# Side-chain replacements in a minibinder against a Podarcis lilfordi UPAR/Ly6 domain

The starting design was a 65-residue minibinder that laid two helices across the strands and loops of a UPAR/Ly6 domain-containing protein from Podarcis lilfordi. All structures and binding outcomes here were computed, and none was measured.

Target sequence: MAPKNQILLLAISAFLPLTSGDPLLCRDCTVTEEGCIGVEGSDRICIADPELESCNIVNAYEEGKLIWTKVGCGPKEACDTKQQVTKHIHVEYKCCEESKSSIGIDFCNDGL

Starting binder: QKLTPEQRIFRQAIVEELRKQEARGKDELNEELKNTKDPEERKEIKKRMKLLDSLFTGNIADVQQ

The predicted pose of the binder on its target:
Amino acid sequence: MAPKNQILLLAISAFLPLTSGDPLLCRDCTVTEEGCIGVEGSDRICIADPELESCNIVNAYEEGKLIWTKVGCGPKEACDTKQQVTKHIHVEYKCCEESKSSIGIDFCNDGL
Amino acid sequence: QKLTPEQRIFRQAIVEELRKQEARGKDELNEELKNTKDPEERKEIKKRMKLLDSLFTGNIADVQQ
Repeated sequence: MAPKNQILLLAISAFLPLTSGDPLLCRDCTVTEEGCIGVEGSDRICIADPELESCNIVNAYEEGKLIWTKVGCGPKEACDTKQQVTKHIHVEYKCCEESKSSIGIDFCNDGL
Repeated sequence: QKLTPEQRIFRQAIVEELRKQEARGKDELNEELKNTKDPEERKEIKKRMKLLDSLFTGNIADVQQ
């Protein structure tokens, strides 16, 4: 029965890449005091791979003052971490993975 | 996409502020590097400098579009 079990495992593996539920859409921009500024030519949206990525917010602080926020798509491994980059600059990562498909397009990282 | 002259000036001002913030961080890390002799600690400071550069480069690219 090893060959039959081996075939089942391959079939399961083939389905795992095909677990293509709804794509996770995320807001994708740099947020400053003056607004959300994104890559030209995009609708300020990125698509997260739901298995490896999430929507995120990256907050950067200098001496405790928020200096910028970037929202986008990023690896799940970074979620809920804090990195001290310099003595005075640190970044914090927050993530969300819920698709909002009600009226209008609301991305989960639109207001974390 | 066409930027108005006002939008172009606004975006350039943001880029300048981002570069100032990054420059302050780089100066701090360079000072730490200057005062650090241990090779492994120096390697870690250089990793943090790369992280700083990566973070700000992405934001500057967004704004310069």

Binder L18, L55, F56 and N59 gathered around target W68, while L51 and L52 rested on target V85. Toward the edges, binder E28 hydrogen-bonded to the target's K87–H88 loop, and R24 and D62 formed salt bridges with target E62 and K70, respectively. Every replacement below was made in the binder, on the running best at that point.

## E28F

Computationally, the binder carrying E28F bound far less favorably than the running best. In helix 1, the glutamate had lain against target T86 and K87, hydrogen-bonding to the K87 backbone and to H88. Phenylalanine cannot make those bonds, which probably explains why no reliable pose emerged. The replacement was dropped.

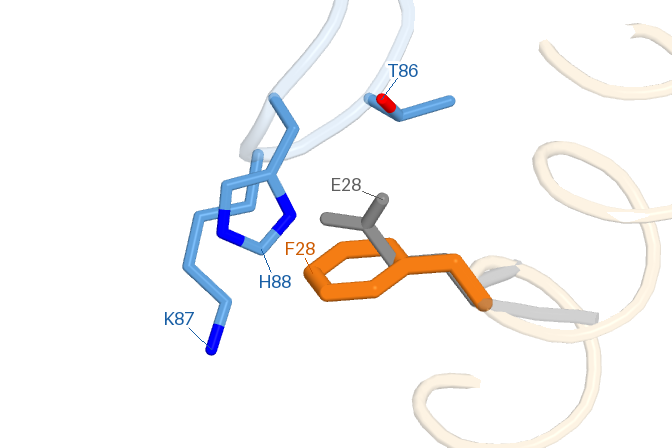
E28F laid onto the earlier design's pose, with the old side chain gray, the new one orange, and target T86, K87 and H88 blue. Only one of the repeated predictions is pictured each time, with dashes for its possible hydrogen bonds; the text follows the consensus of the predictions, so the two can differ.

## E28D and L51A

Under E28D and L51A, predicted affinity fell sharply, and neither was kept. Aspartate retained the charge but had less reach toward the target's K87–H88 loop, while alanine removed most of a helix 2 side chain that had covered target Q83 and V85. Either could have left the complex unresolved.

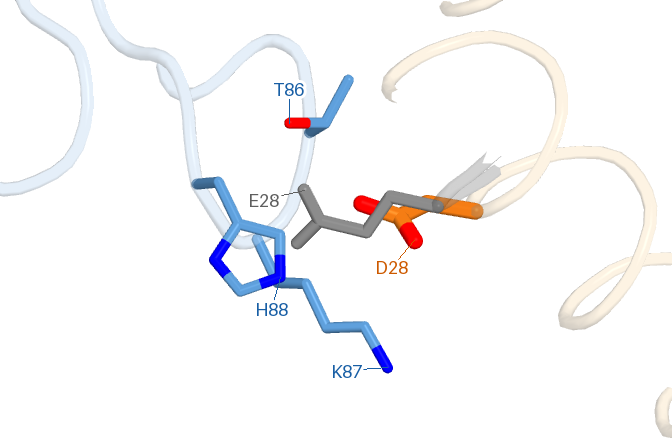
E28D beside target T86, K87 and H88.

## E28K and R48A

With E28K and R48A, engagement was expected to be severely impaired. Lysine put a positive charge near target K87 and could not accept the glutamate's hydrogen bonds. R48, in helix 2, had only grazed target Q84–T86, so E28K seemed the likelier cause of the uncertain pose. Both were discarded.

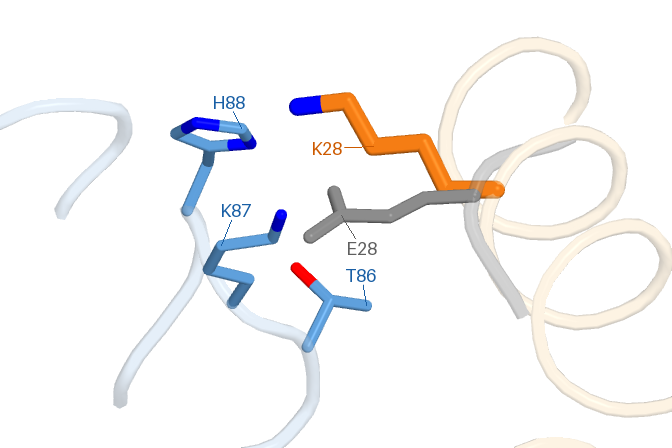
E28K laid onto the earlier pose, near target T86, K87 and H88.

## R11Y and Q65A

Taking on R11Y and Q65A brought a large predicted loss of binding and no dependable placement. In helix 1, R11 had sat near the like charge of target R44, and the terminal Q65 had touched target V39. Relieving repulsion might have been expected to help, so these contacts explained little. The pair was dropped.

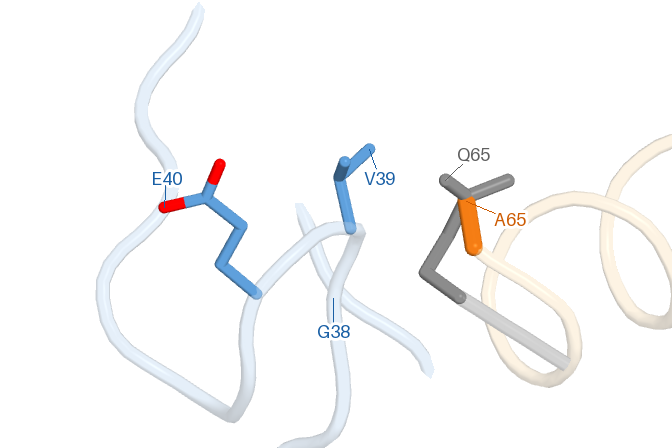
Q65A beside target G38, V39 and E40.

## L52R and D62R

In the model, the binder carrying L52R and D62R bound much less favorably, and neither stayed. Both lay in helix 2, where L52 had covered target V85 and D62 had bonded to target T30 and K70. A charge against valine, or arginine facing lysine, could each account for the lack of a settled pose.

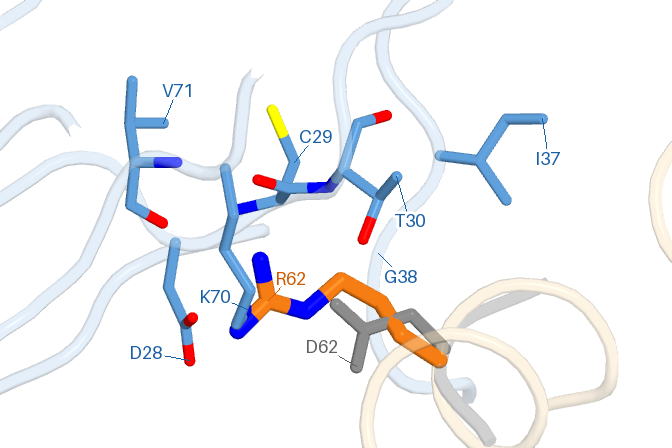
D62R laid onto the earlier pose, near target D28, T30 and K70.

## G25V and R48N

Under G25V and R48N, computed affinity dropped steeply. G25, in helix 1, had skimmed target T86, and R48 had skimmed target Q84–T86. Valine may have crowded that loop, but such light contacts did not clearly explain why docking became uncertain. Neither was retained.

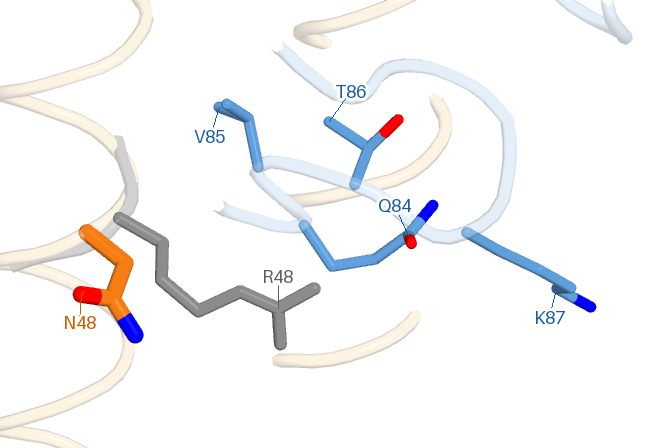
R48N laid onto the earlier pose, near target Q84, V85, T86 and K87.

## R48Q and V63Y

With R48Q and V63Y, predicted engagement was badly impaired, and both were set aside. Glutamine removed a charge beside target Q84–T86, and tyrosine added bulk at the end of helix 2, where valine had brushed target I37. No trustworthy pose remained to show which mattered.

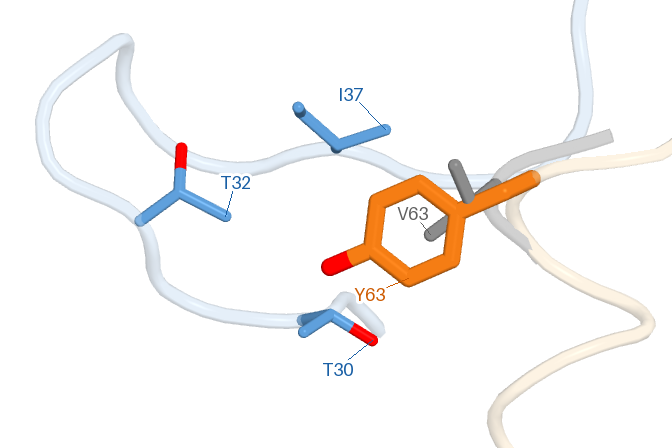
V63Y beside target T30, T32 and I37.

## L52F and F56R

Adopting L52F and F56R caused a major loss of modelled binding, with no clear bound arrangement. Phenylalanine enlarged the side chain facing target V85, while arginine replaced the helix 2 ring resting on target W68. Crowding or a charge in this nonpolar patch was a plausible cause. Neither went forward.

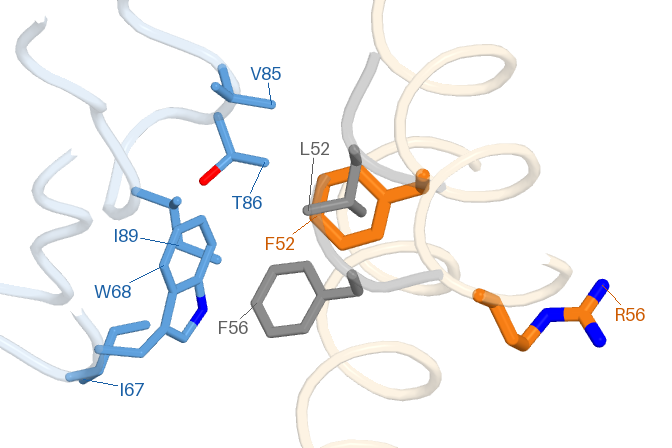
L52F and F56R laid onto the earlier pose, near target I67, W68, V85 and I89.

## F56L and N59I

Computationally, the binder carrying F56L and N59I compared very poorly with the running best. Both positions had touched target W68, and N59 had also hydrogen-bonded to target T30. Leucine offered less surface than the ring, and branched isoleucine may have fitted badly. The binder found no convincing position, and the pair was dropped.

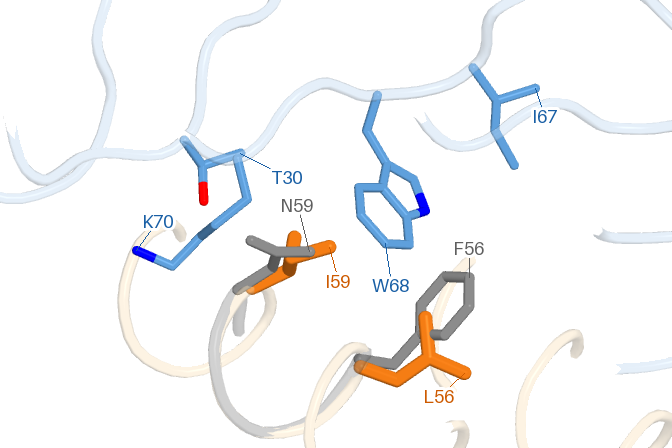
F56L and N59I beside target T30, I67, W68 and K70.

## Q21L and L52R

Under Q21L and L52R, predicted affinity moved far downward and the pose became unreliable. Leucine removed a polar group from helix 1 beside target I67, and arginine again put a charge against target V85. L52R was a reasonable suspect, although it was never tried alone. Neither was kept.

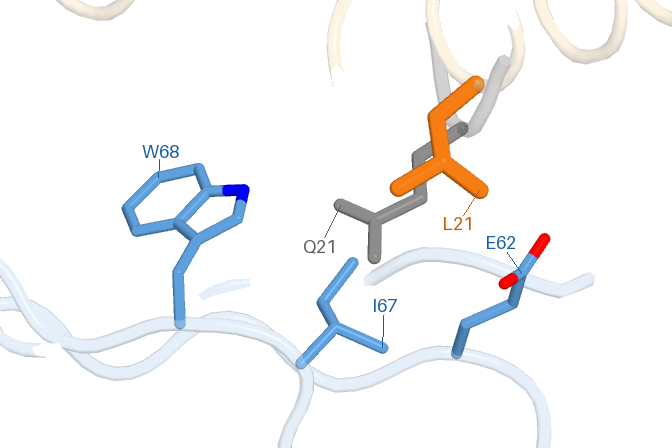
Q21L laid onto the earlier pose, near target E62, I67 and W68.

## F10Y

With F10Y, engagement was predicted to be enhanced, and this design became the running best. Both rings lay against target E34, near the start of helix 1. Tyrosine's hydroxyl may have suited that acidic loop better, but no new hydrogen bond appeared to explain the gain.

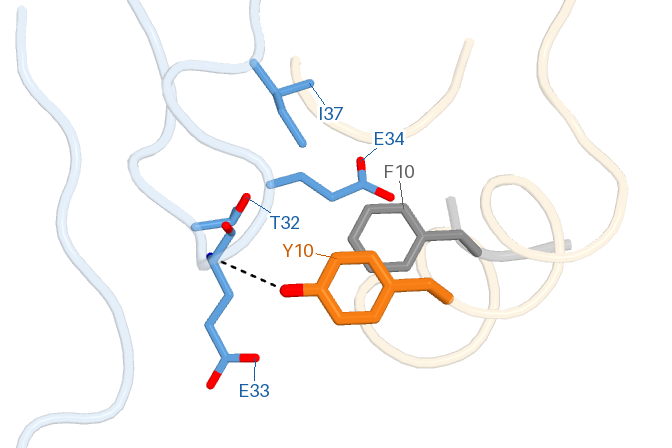
F10Y beside target T32, E33, E34 and I37.

## L18Y and G58A

Taking on L18Y and G58A improved predicted binding, and both were carried forward. In helix 1, tyrosine kept leucine's contact with target W68 and also reached target T30. In helix 2, alanine rested on target K70, which glycine had hardly reached. Fuller packing and alanine's preference for helices could both have contributed.

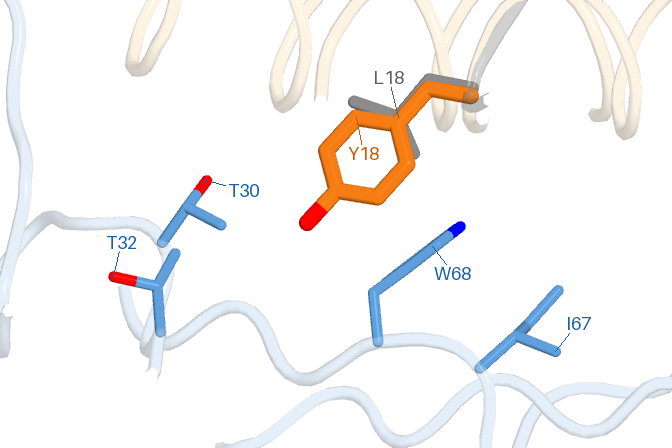
L18Y beside target T30, T32, I67 and W68.

## L52Q and A58R

In the model, the binder carrying L52Q and A58R bound far less favorably and could not be placed with confidence. Glutamine put a polar group against target V85, and arginine brought bulk and a like charge toward target K70. Either mismatch might have sufficed, and both were dropped.

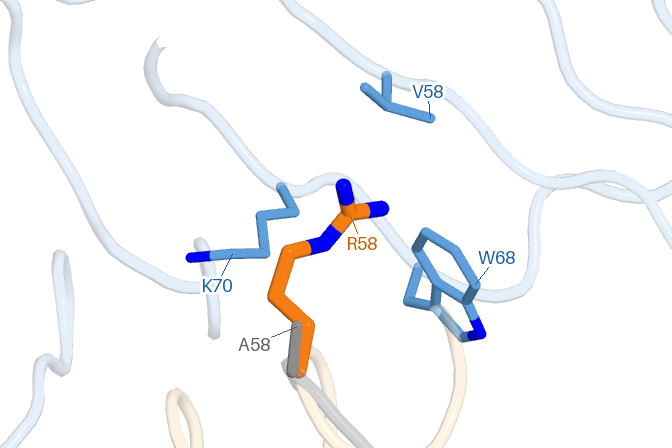
A58R laid onto the earlier pose, near target V58, W68 and K70.

## Q21H and N59A

Under Q21H and N59A, computed affinity moved upward, giving a new running best. Histidine kept the contact with target I67 and added packing and a hydrogen bond to target E62. N59 had by then been lying against target W68 and K70; alanine kept W68 and made a backbone hydrogen bond to target T30. Binder F56 also gained contact with target I67. The smaller residue may have let helix 2 settle closer, though the credit could not be divided.

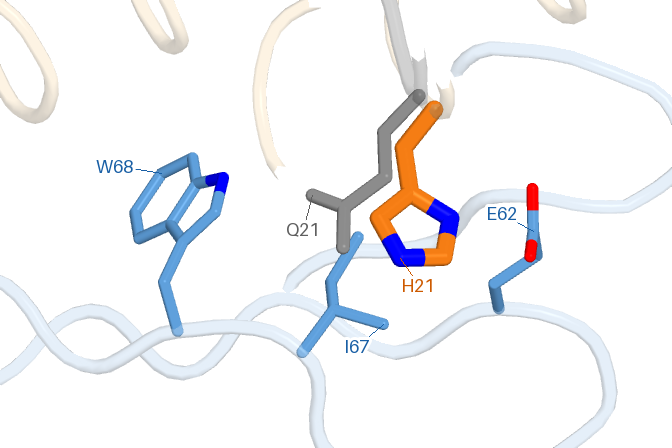
Q21H beside target E62, I67 and W68.

## Y10T and F56Y

With Y10T and F56Y, engagement was expected to be greatly impaired. Threonine still touched target E34, but without a ring. Tyrosine at 56 kept target W68 and lost target I67 and I89, perhaps because its hydroxyl suited those nonpolar neighbors poorly. Binder Q65 picked up contact with target V39. Neither replacement was retained.

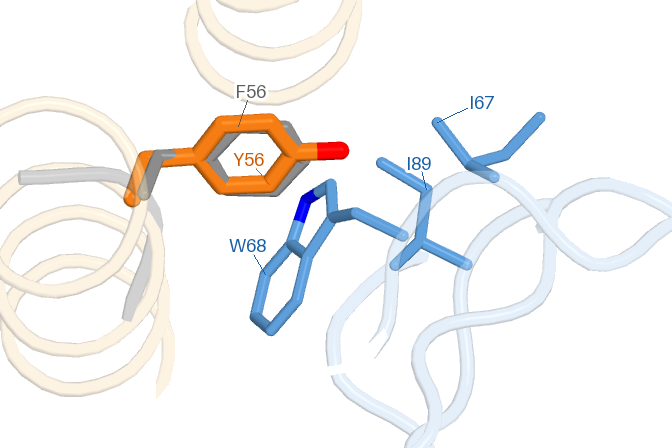
F56Y beside target I67, W68 and I89.

## A59F

Adopting A59F led to a large predicted loss of binding, so alanine stayed. Phenylalanine preserved the backbone bond to target T30 and the contact with target W68, and even added packing on T30. However, binder D62 stopped packing against target K70, suggesting that the ring displaced its neighbors in a tight space.

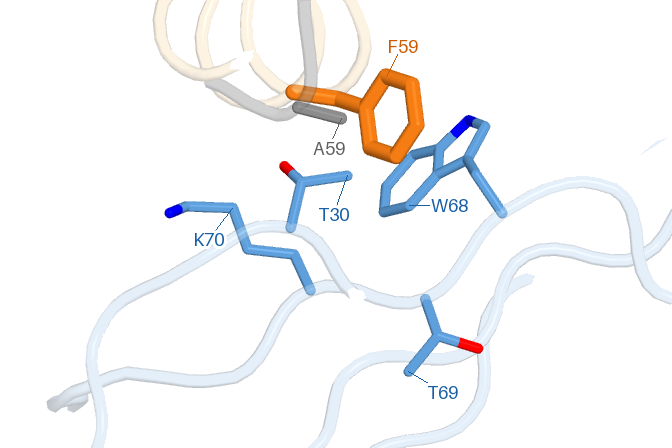
A59F beside target T30, W68, T69 and K70.

## R24Y and E28K

Computationally, the binder carrying R24Y and E28K bound much less favorably, without a credible pose. Tyrosine could not supply the helix 1 salt bridges to target E62 and E63, and lysine replaced a glutamate that now hydrogen-bonded to target T86 and H88. Either loss could have been responsible, and both replacements were discarded.

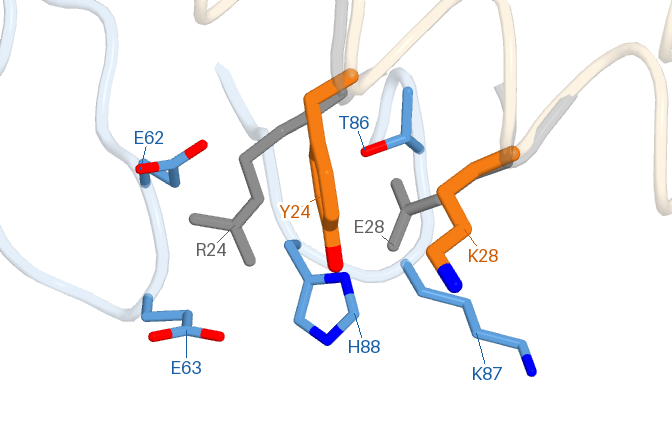
R24Y and E28K laid onto the earlier pose, near target E62, E63, T86, K87 and H88.

## D27A

Under D27A, predicted affinity stayed about level. Neither side chain at this helix 1 position made lasting contact with the target, which probably made the charge dispensable. The running best kept its aspartate.

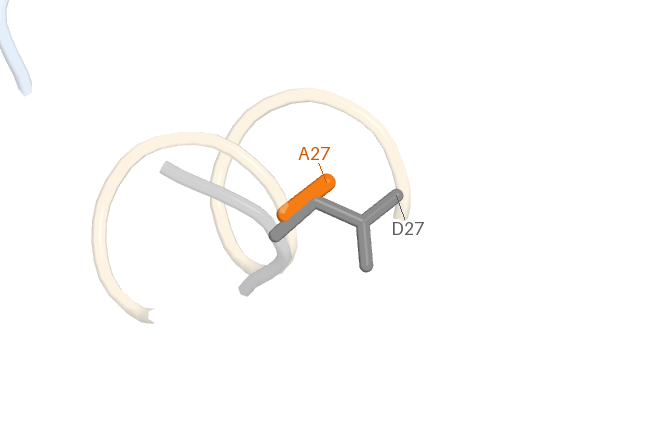
D27A, with no target residue close enough to be drawn.

## K34R and P39K

With K34R and P39K, engagement was predicted to be roughly preserved. Position 34 in helix 1 and position 39 in helix 2 stayed clear of the target before and after, consistent with that result. Neither was carried forward.

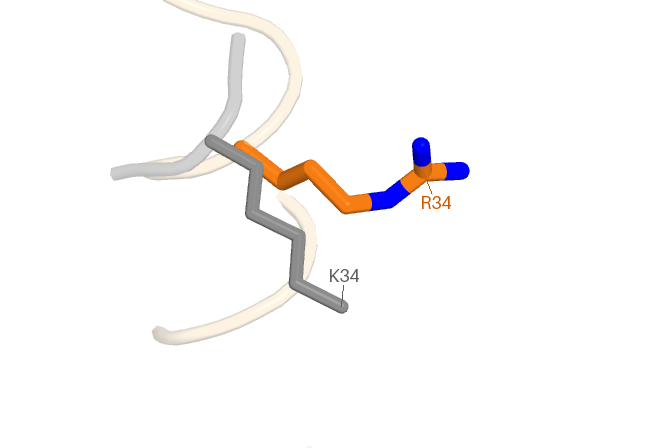
K34R, with no target residue near enough to be shown.

## The overall best design

The best design combined F10Y, L18Y, Q21H, G58A and N59A. It had a confidently modelled interface and was predicted to bind far better than the start.

Final binder: QKLTPEQRIYRQAIVEEYRKHEARGKDELNEELKNTKDPEERKEIKKRMKLLDSLFTAAIADVQQ

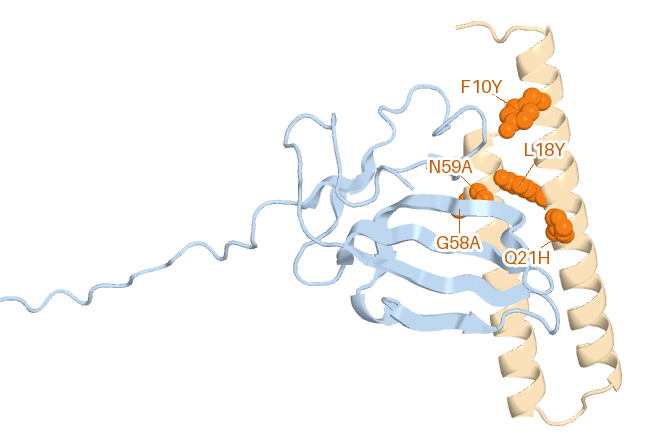
The whole final complex, with the target pale blue, the binder pale orange, and side chains that differ from the start as orange spheres.

## What the predictions favor against this target

The predictions favored a largely nonpolar core around target W68, formed by binder Y18, L55, F56 and A59, with leucines at 51 and 52 covering target V85. Alanine suited positions 58 and 59, and bulk at 59 was harmful even on its own. Every design that altered L52 or F56 fared much worse, although each also carried another replacement.

Around that core, the favored binder had tyrosine at 10 against target E34, histidine at 21 and arginine at 24 facing target E62, and aspartate at 62 engaging target T30 and K70. Glutamate at 28 appeared to anchor the target's T86–H88 loop, since no design lacking it held a reliable pose.

The predictions argued against polar or charged groups facing target V85, positive charges facing target K70 or K87, and trading away E28. Lightly touching positions such as binder R48 could not be assumed free to change, whereas positions 27, 34 and 39, away from the target, tolerated the replacements tried.